Side-chain changes in a minibinder against an importin alpha-like protein

The starting design is a helical minibinder of 89 residues that rests mainly its fourth helix against the target, an importin subunit alpha-like protein from Oleeae (possibly a single domain of it).

Target sequence: MLYLGGRFLVHEGCIKPLCDLLVSPNKVEIIKCCLAGVENILEVGEAEKNQDIAEDVNVFAQMIGDAGGLQKIKNLQTHDDGNILEKAVKMLETYWQEEDDEQQLSTI

Starting binder sequence: SVEEKAERVREFMEEFIEEVEKEDPELAKEMREKLDEAYKARLEEDDDERAEEVAEEFKELAKRAGVSKFIENGLMALFVIVEYDKLNQ

Backbone model:
Amino acid sequence: MLYLGGRFLVHEGCIKPLCDLLVSPNKVEIIKCCLAGVENILEVGEAEKNQDIAEDVNVFAQMIGDAGGLQKIKNLQTHDDGNILEKAVKMLETYWQEEDDEQQLSTI
Amino acid sequence: SVEEKAERVREFMEEFIEEVEKEDPELAKEMREKLDEAYKARLEEDDDERAEEVAEEFKELAKRAGVSKFIENGLMALFVIVEYDKLNQ
Repeated sequence: MLYLGGRFLVHEGCIKPLCDLLVSPNKVEIIKCCLAGVENILEVGEAEKNQDIAEDVNVFAQMIGDAGGLQKIKNLQTHDDGNILEKAVKMLETYWQEEDDEQQLSTI
Repeated sequence: SVEEKAERVREFMEEFIEEVEKEDPELAKEMREKLDEAYKARLEEDDDERAEEVAEEFKELAKRAGVSKFIENGLMALFVIVEYDKLNQ
């Protein structure tokens, strides 16, 4: 079985539940667990992007964005828990680095 | 349903425990006991503190057995299924 952990979460339909639980009123333990689950899913999508199987995009990152997860992760950048904040920042930089395409052009 | 999703997650984790049993039956027995305790705590008792304690013990057994990622994702799925159901009450 290829990519068992994060792909299992997708197969069980956990993307929407994970994203809906990524809200600052929830307990820190819930948010940390859901961020870990989202990251497991993103890692599978990144591995598939690096193979010949998928396009040059992380499909699961797109699905998480479509489920509202991207906006919720952005909102966590102001969370009081430093570990949640740092995880959110790193995750956005790793998987949604196309915030503005202009940065690549600015070094011409 | 919650019950159907939780049962599929249990079956997923049980498949890996069956593989552990082939090489270490005593560890697999411990893992099954923790799996039963985890489900009871989450689904029957709704006892988050006990469920988290059991989950940590189960993860340690899974680490010894070499199946950490599978068990961690299974426990995560169970937790999310239950918490999401609470959110939509």

Along helix 4, the binder's M76, F79 and V80 cover a largely nonpolar target surface formed by P17, L18, I30, C33, A36 and G37. On either side, binder N73 hydrogen-bonds to target N40, and binder Y84 to target D20. From helix 1, V9 and F12 lie against target F8, while R8 forms a salt bridge with target E12.

All structures and outcomes here are computed rather than measured, so they may be mistaken. Each variant changes the binder and is compared with its parent, the best design so far.

What does F16H+F70V do to the starting design?

Result: Predicted binding is improved, and this variant becomes the parent. Binder position 16, on helix 1, gains a light touch on target L4, while position 70, on helix 4, loses one. These marginal contacts do not explain the gain, and neither change can be credited alone.

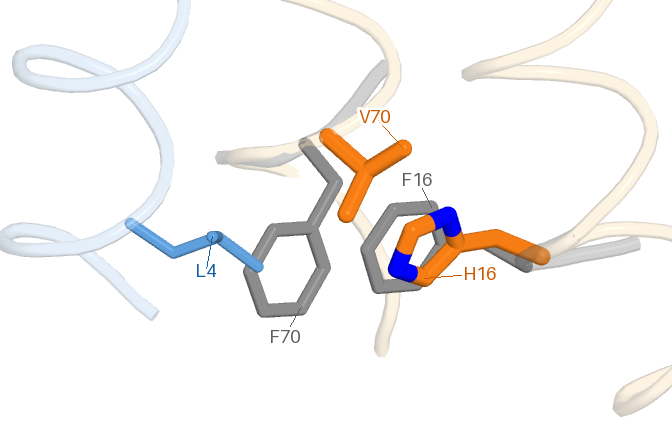
F16H+F70V is shown near target L4, with old side chains in gray, new ones in orange and target residues in blue. In every panel, a dashed line is a polar contact in that particular model; only those that persist from model to model count as bonds in the text.

How does M76I, on helix 4, fare?

Result: The modelled interaction gets much stronger, and I76 is carried forward. In the parent, methionine lies against target C33 and A36. Isoleucine keeps both and adds target L9 and G37, and binder N73 also gains contact with L9. A branched, less flexible side chain probably fits this nonpolar patch more snugly.

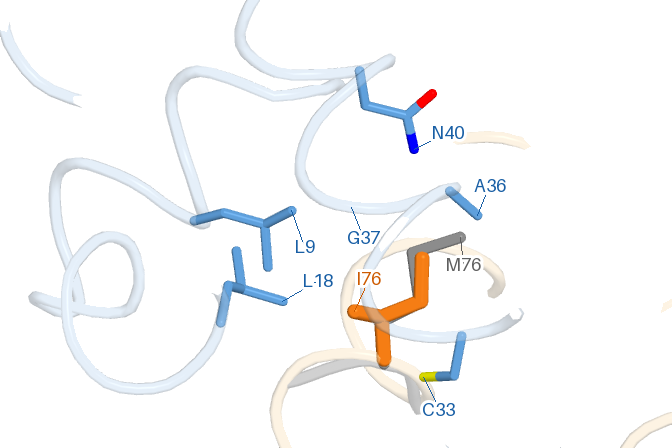
M76I is shown among target L9, C33, A36 and G37.

What follows from Y84R+L87N, near the end of helix 4?

Result: Predicted binding is sharply reduced, so the parent stays. Binder Y84 rests on target P17, D20 and L21 and hydrogen-bonds to D20. Arginine keeps only P17, forming no salt bridge with the nearby acid, and N87 loses leucine's faint contact with D20 and L21. Uncovering this patch is a likely cost.

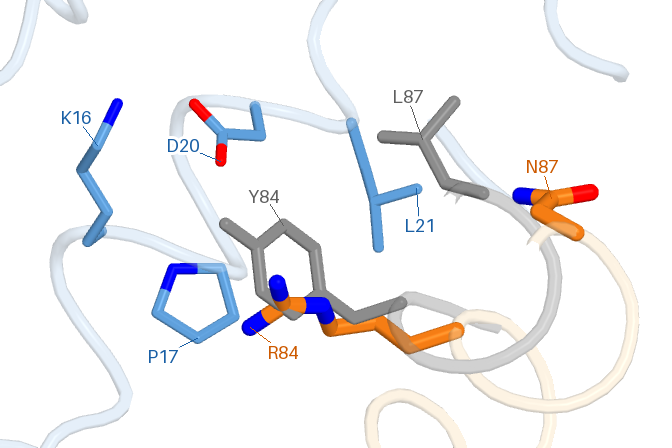
Y84R+L87N is shown with target K16, P17, D20 and L21.

How does D48E+A77Q compare with the parent?

Result: It is far inferior by the score and is set aside. On helix 3, E48 preserves the salt bridge to target K27 but approaches the like charge of target E29. On helix 4, A77 only grazes target F8, L9 and C14, whereas glutamine presses against all three and E12, and binder I76 loses its contact with L9. Repulsion, crowding or both may be responsible.

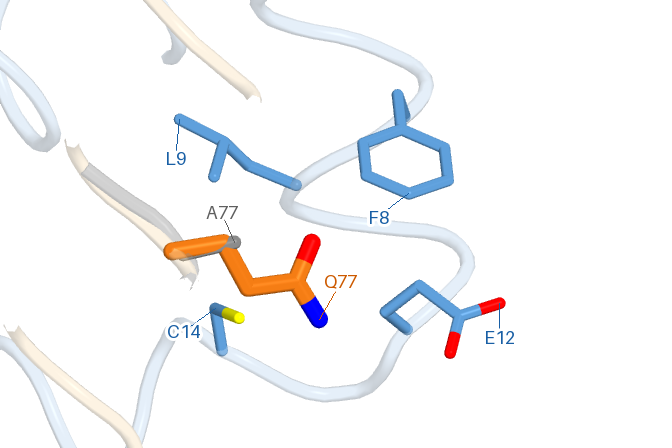
A77Q is shown beside target F8, L9, E12 and C14.

What is the effect of N73L+E83I, both on helix 4?

Result: The predicted effect is strongly negative, and neither change is kept. Leucine still meets target G5, L9 and N40, but cannot make asparagine's hydrogen bonds to N40 and the backbone of target L4 and G5. Binder E83 lies on target L21 and I30, while isoleucine merely brushes I30. The salt bridge from binder D48 to target K27 also disappears. Added hydrophobicity apparently cannot make up for these losses.

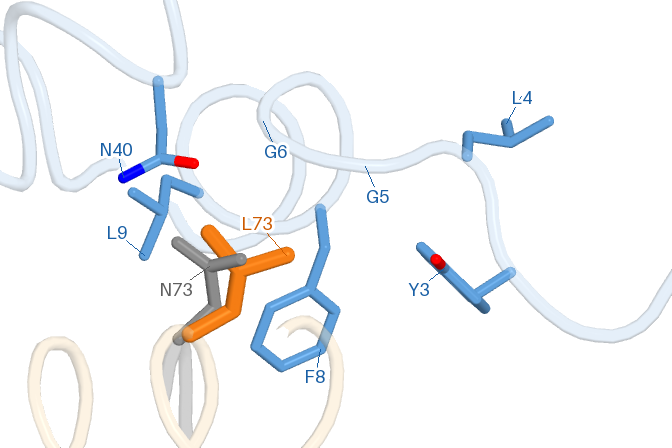
N73L is shown with target L4, G5, L9 and N40.

What happens with V80Y alone?

Result: This change is predicted to diminish binding greatly and is dropped. Valine sits against target P17 and L18, in the middle of the interface. With tyrosine the binder cannot be placed reliably, so its new contacts are unknown. The ring is probably too large for the space.

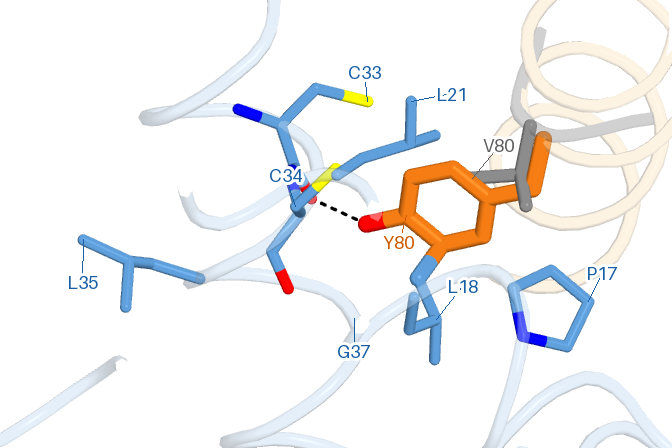
V80Y is shown among target P17, L18, L21, C33 and C34.

Where does F12M+V80L stand?

Result: The modelled interaction gets much weaker, leaving the parent in place. Binder M12 meets target F8, as phenylalanine does. L80 adds target C14 to valine's contacts, but binder E83 comes away from target L21. The longer side chain at 80 may disturb the neighboring packing.

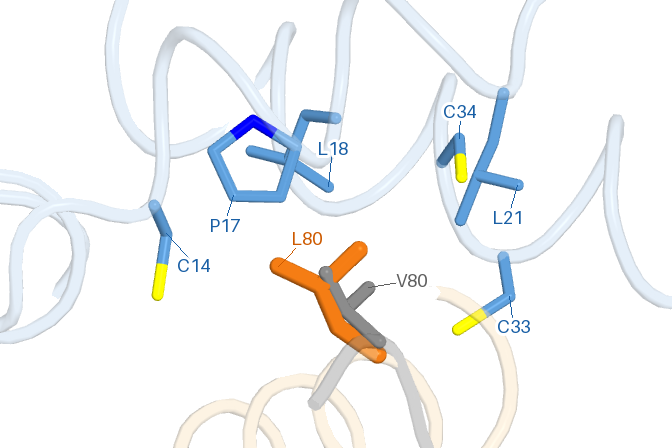
V80L is shown with target C14, P17, L18 and L21.

What does V70Y+A77V bring?

Result: Predicted binding is greatly reduced, and the pair is discarded. Binder V70 rests on target L4 in the current parent, while tyrosine only skims target M1 and L4. V77 bears more firmly on target F8 and C14 than alanine does. Extra bulk at 77 may hold the helix away, though Y70 could contribute.

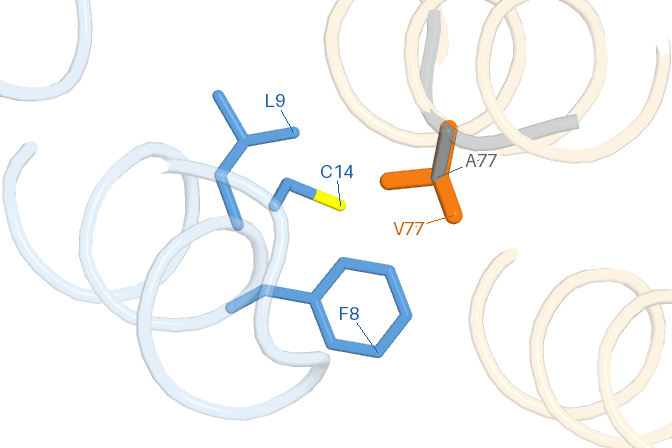
A77V is shown next to target F8, L9 and C14.

How does F12M behave on its own?

Result: Predicted binding is essentially unchanged, and the parent keeps F12. Either nonpolar side chain lies against target F8. This points to V80L as the main cause of the large loss with F12M+V80L.

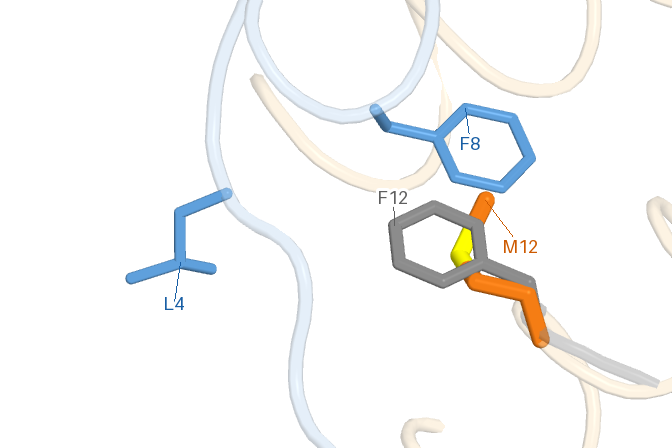
F12M is shown with target L4 and F8.

What comes of R8K+V70E?

Result: The predicted effect is about neutral, so the parent stands. Lysine replaces arginine's salt bridge to target E12 with a glancing contact. E70 lies on target L4 as valine does, and binder N73 loses its packing against target G5. Unless the changes offset each other, neither that salt bridge nor a nonpolar residue at 70 seems essential.

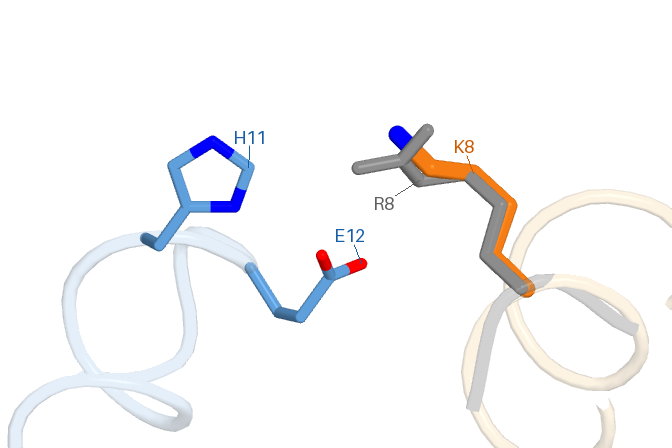
R8K is shown near target H11 and E12.

How does the design respond to F12S+V80A?

Result: The variant is far inferior by the score and is not retained. Serine still meets target F8, but alanine keeps only target L18 and loses P17. Binder E52 and E83 lose contact with target E29 and I30, respectively, although binder L87 settles onto target L21. Alanine may underfill the center of the interface, but the smaller, polar S12 could also matter.

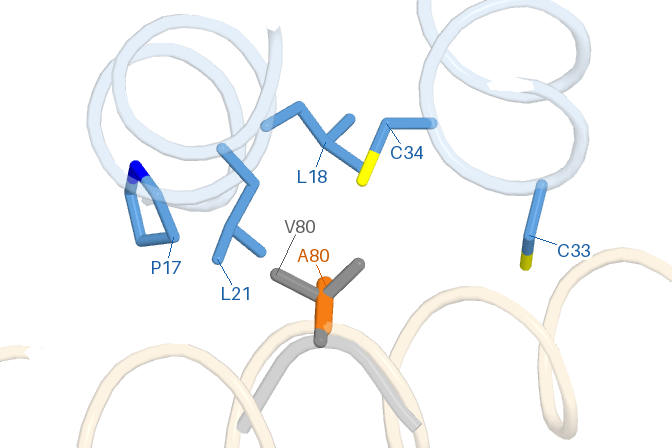
V80A is shown among target P17, L18, L21, C33 and C34.

What does K69S+L87M do, at opposite ends of helix 4?

Result: The pair is predicted to boost binding, and both changes enter the parent. Lysine's light contacts with target L4, N40 and E43 give way to serine's light contact with G5. Methionine lies against target D20 and L21, which leucine only grazes. Its longer reach plausibly helps, though its share of the gain is not isolated.

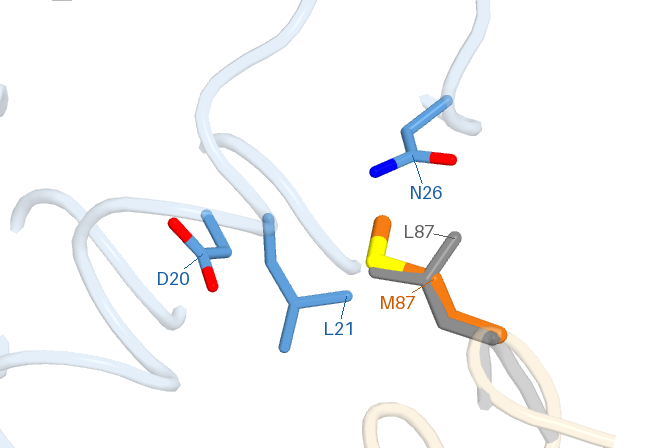
L87M is shown beside target D20, L21 and N26.

What is the outcome of N73Y+V80K?

Result: The predicted effect is strongly negative, and the parent is retained. No dependable binding arrangement emerges, so the new contacts cannot be read. Tyrosine may disrupt the hydrogen bond from binder N73 to target N40, and lysine would bring a charge to the nonpolar target residues P17 and L18.

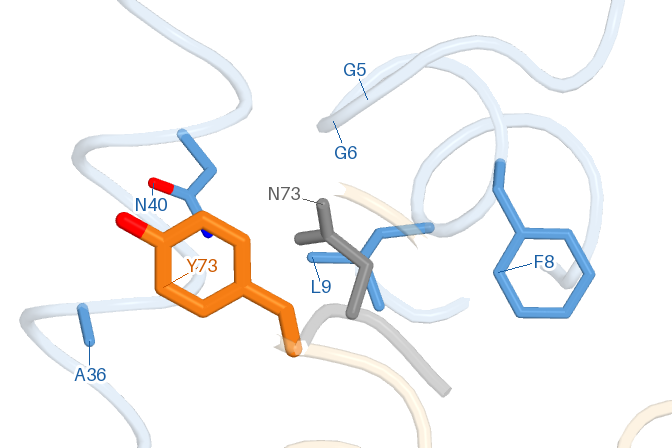
N73Y is laid onto the earlier design's pose, with target G5, L9, A36 and N40.

How does E52D+E72L compare?

Result: Predicted binding is reduced, and neither change stays. On helix 3, E52 lies against target E29 despite their like charges, and the shorter aspartate hardly reaches it. On helix 4, E72 brushes target A36 and N40, and leucine only N40. Lost packing may matter, but these small differences explain little.

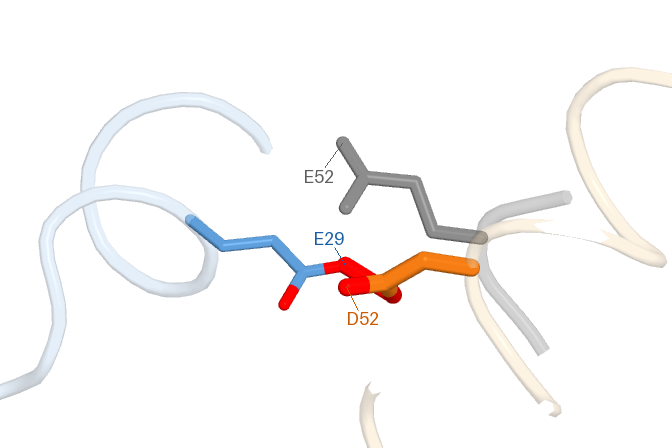
E52D is shown opposite target E29.

What happens with E72K+A77L?

Result: The modelled interaction gets weaker, so the pair is dropped. K72 makes no lasting contact with the target. L77 presses on target F8, L9, E12 and C14, while binder V80 loses target L18. Crowding would fit all three larger residues tried at 77, although each comes with a second change.

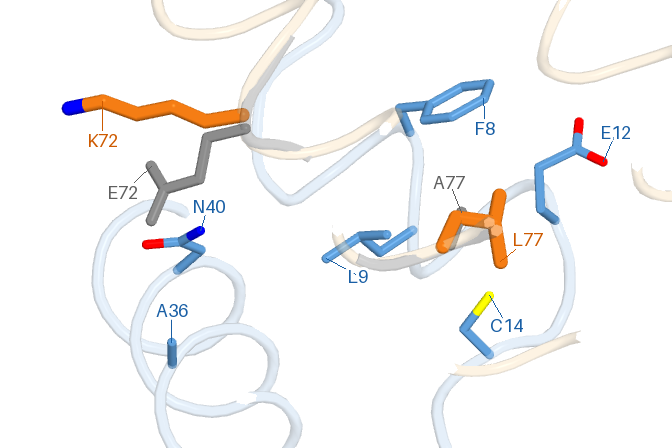
E72K+A77L is shown with target F8, L9, E12, C14, A36 and N40.

What does R8Y do on helix 1?

Result: It is roughly level with the parent by the score, and R8 remains. Tyrosine trades the salt bridge for packing against target F8 and E12, and binder N73 gains packing against target N40. The new contacts may compensate, or this position may simply contribute little.

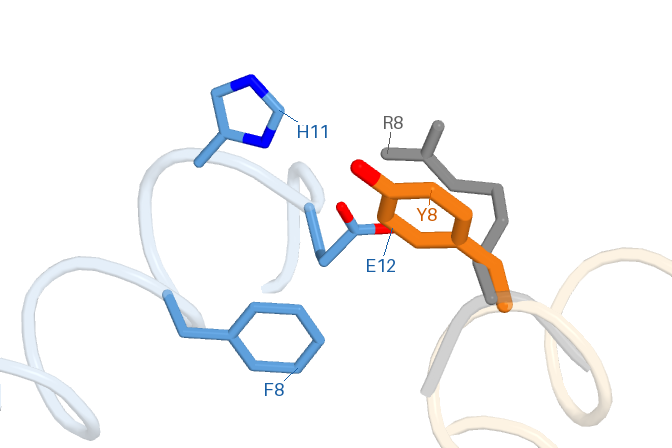
R8Y is shown near target F8, H11 and E12.

How does V80A+M87I fare?

Result: The predicted effect is negative, and the parent holds. Alanine again keeps target L18 but loses P17. Isoleucine gives up methionine's contact with target D20 and only skims L21, from which binder Y84 also withdraws. The two shorter side chains probably leave this surface less well covered.

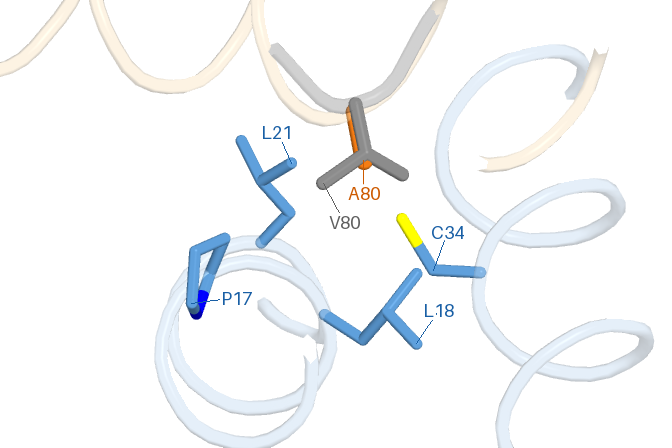
V80A is shown with target P17, L18, L21 and C34.

The best design overall carries F16H+K69S+F70V+M76I+L87M. Its predicted binding is greatly improved over the start, and its interface is modelled with confidence.

Final binder sequence: SVEEKAERVREFMEEHIEEVEKEDPELAKEMREKLDEAYKARLEEDDDERAEEVAEEFKELAKRAGVSSVIENGLIALFVIVEYDKMNQ

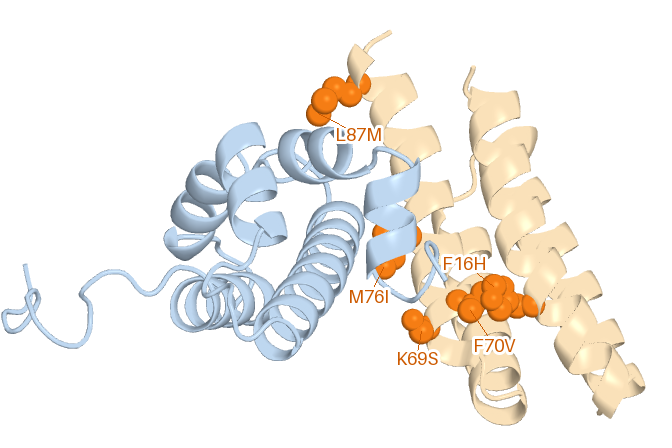
The whole final complex is shown with the target in pale blue, the binder in pale orange and the side chains that differ from the start as orange spheres.

Against this target, the predictions favor a closely fitted helix 4. The clearest preferences are isoleucine at binder position 76, against target L9, C33, A36 and G37, and valine at 80, against target P17 and L18. Beside them, binder F79 covers target I30 and C33, though it is never varied. Paired changes suggest keeping a small alanine at 77, hydrogen bonds from binder N73 and Y84 to target N40 and D20, and a flexible, nonpolar methionine at 87 over target D20 and L21.

Helix 1 appears more tolerant, accepting tyrosine at 8 or methionine at 12 with little predicted effect. The predictions argue against enlarging, shrinking or charging position 80, adding bulk at 77, and giving up the hydrogen bonds at 73 and 84. A larger side chain that touches more of the target can still lower predicted binding, probably because it unseats its neighbors.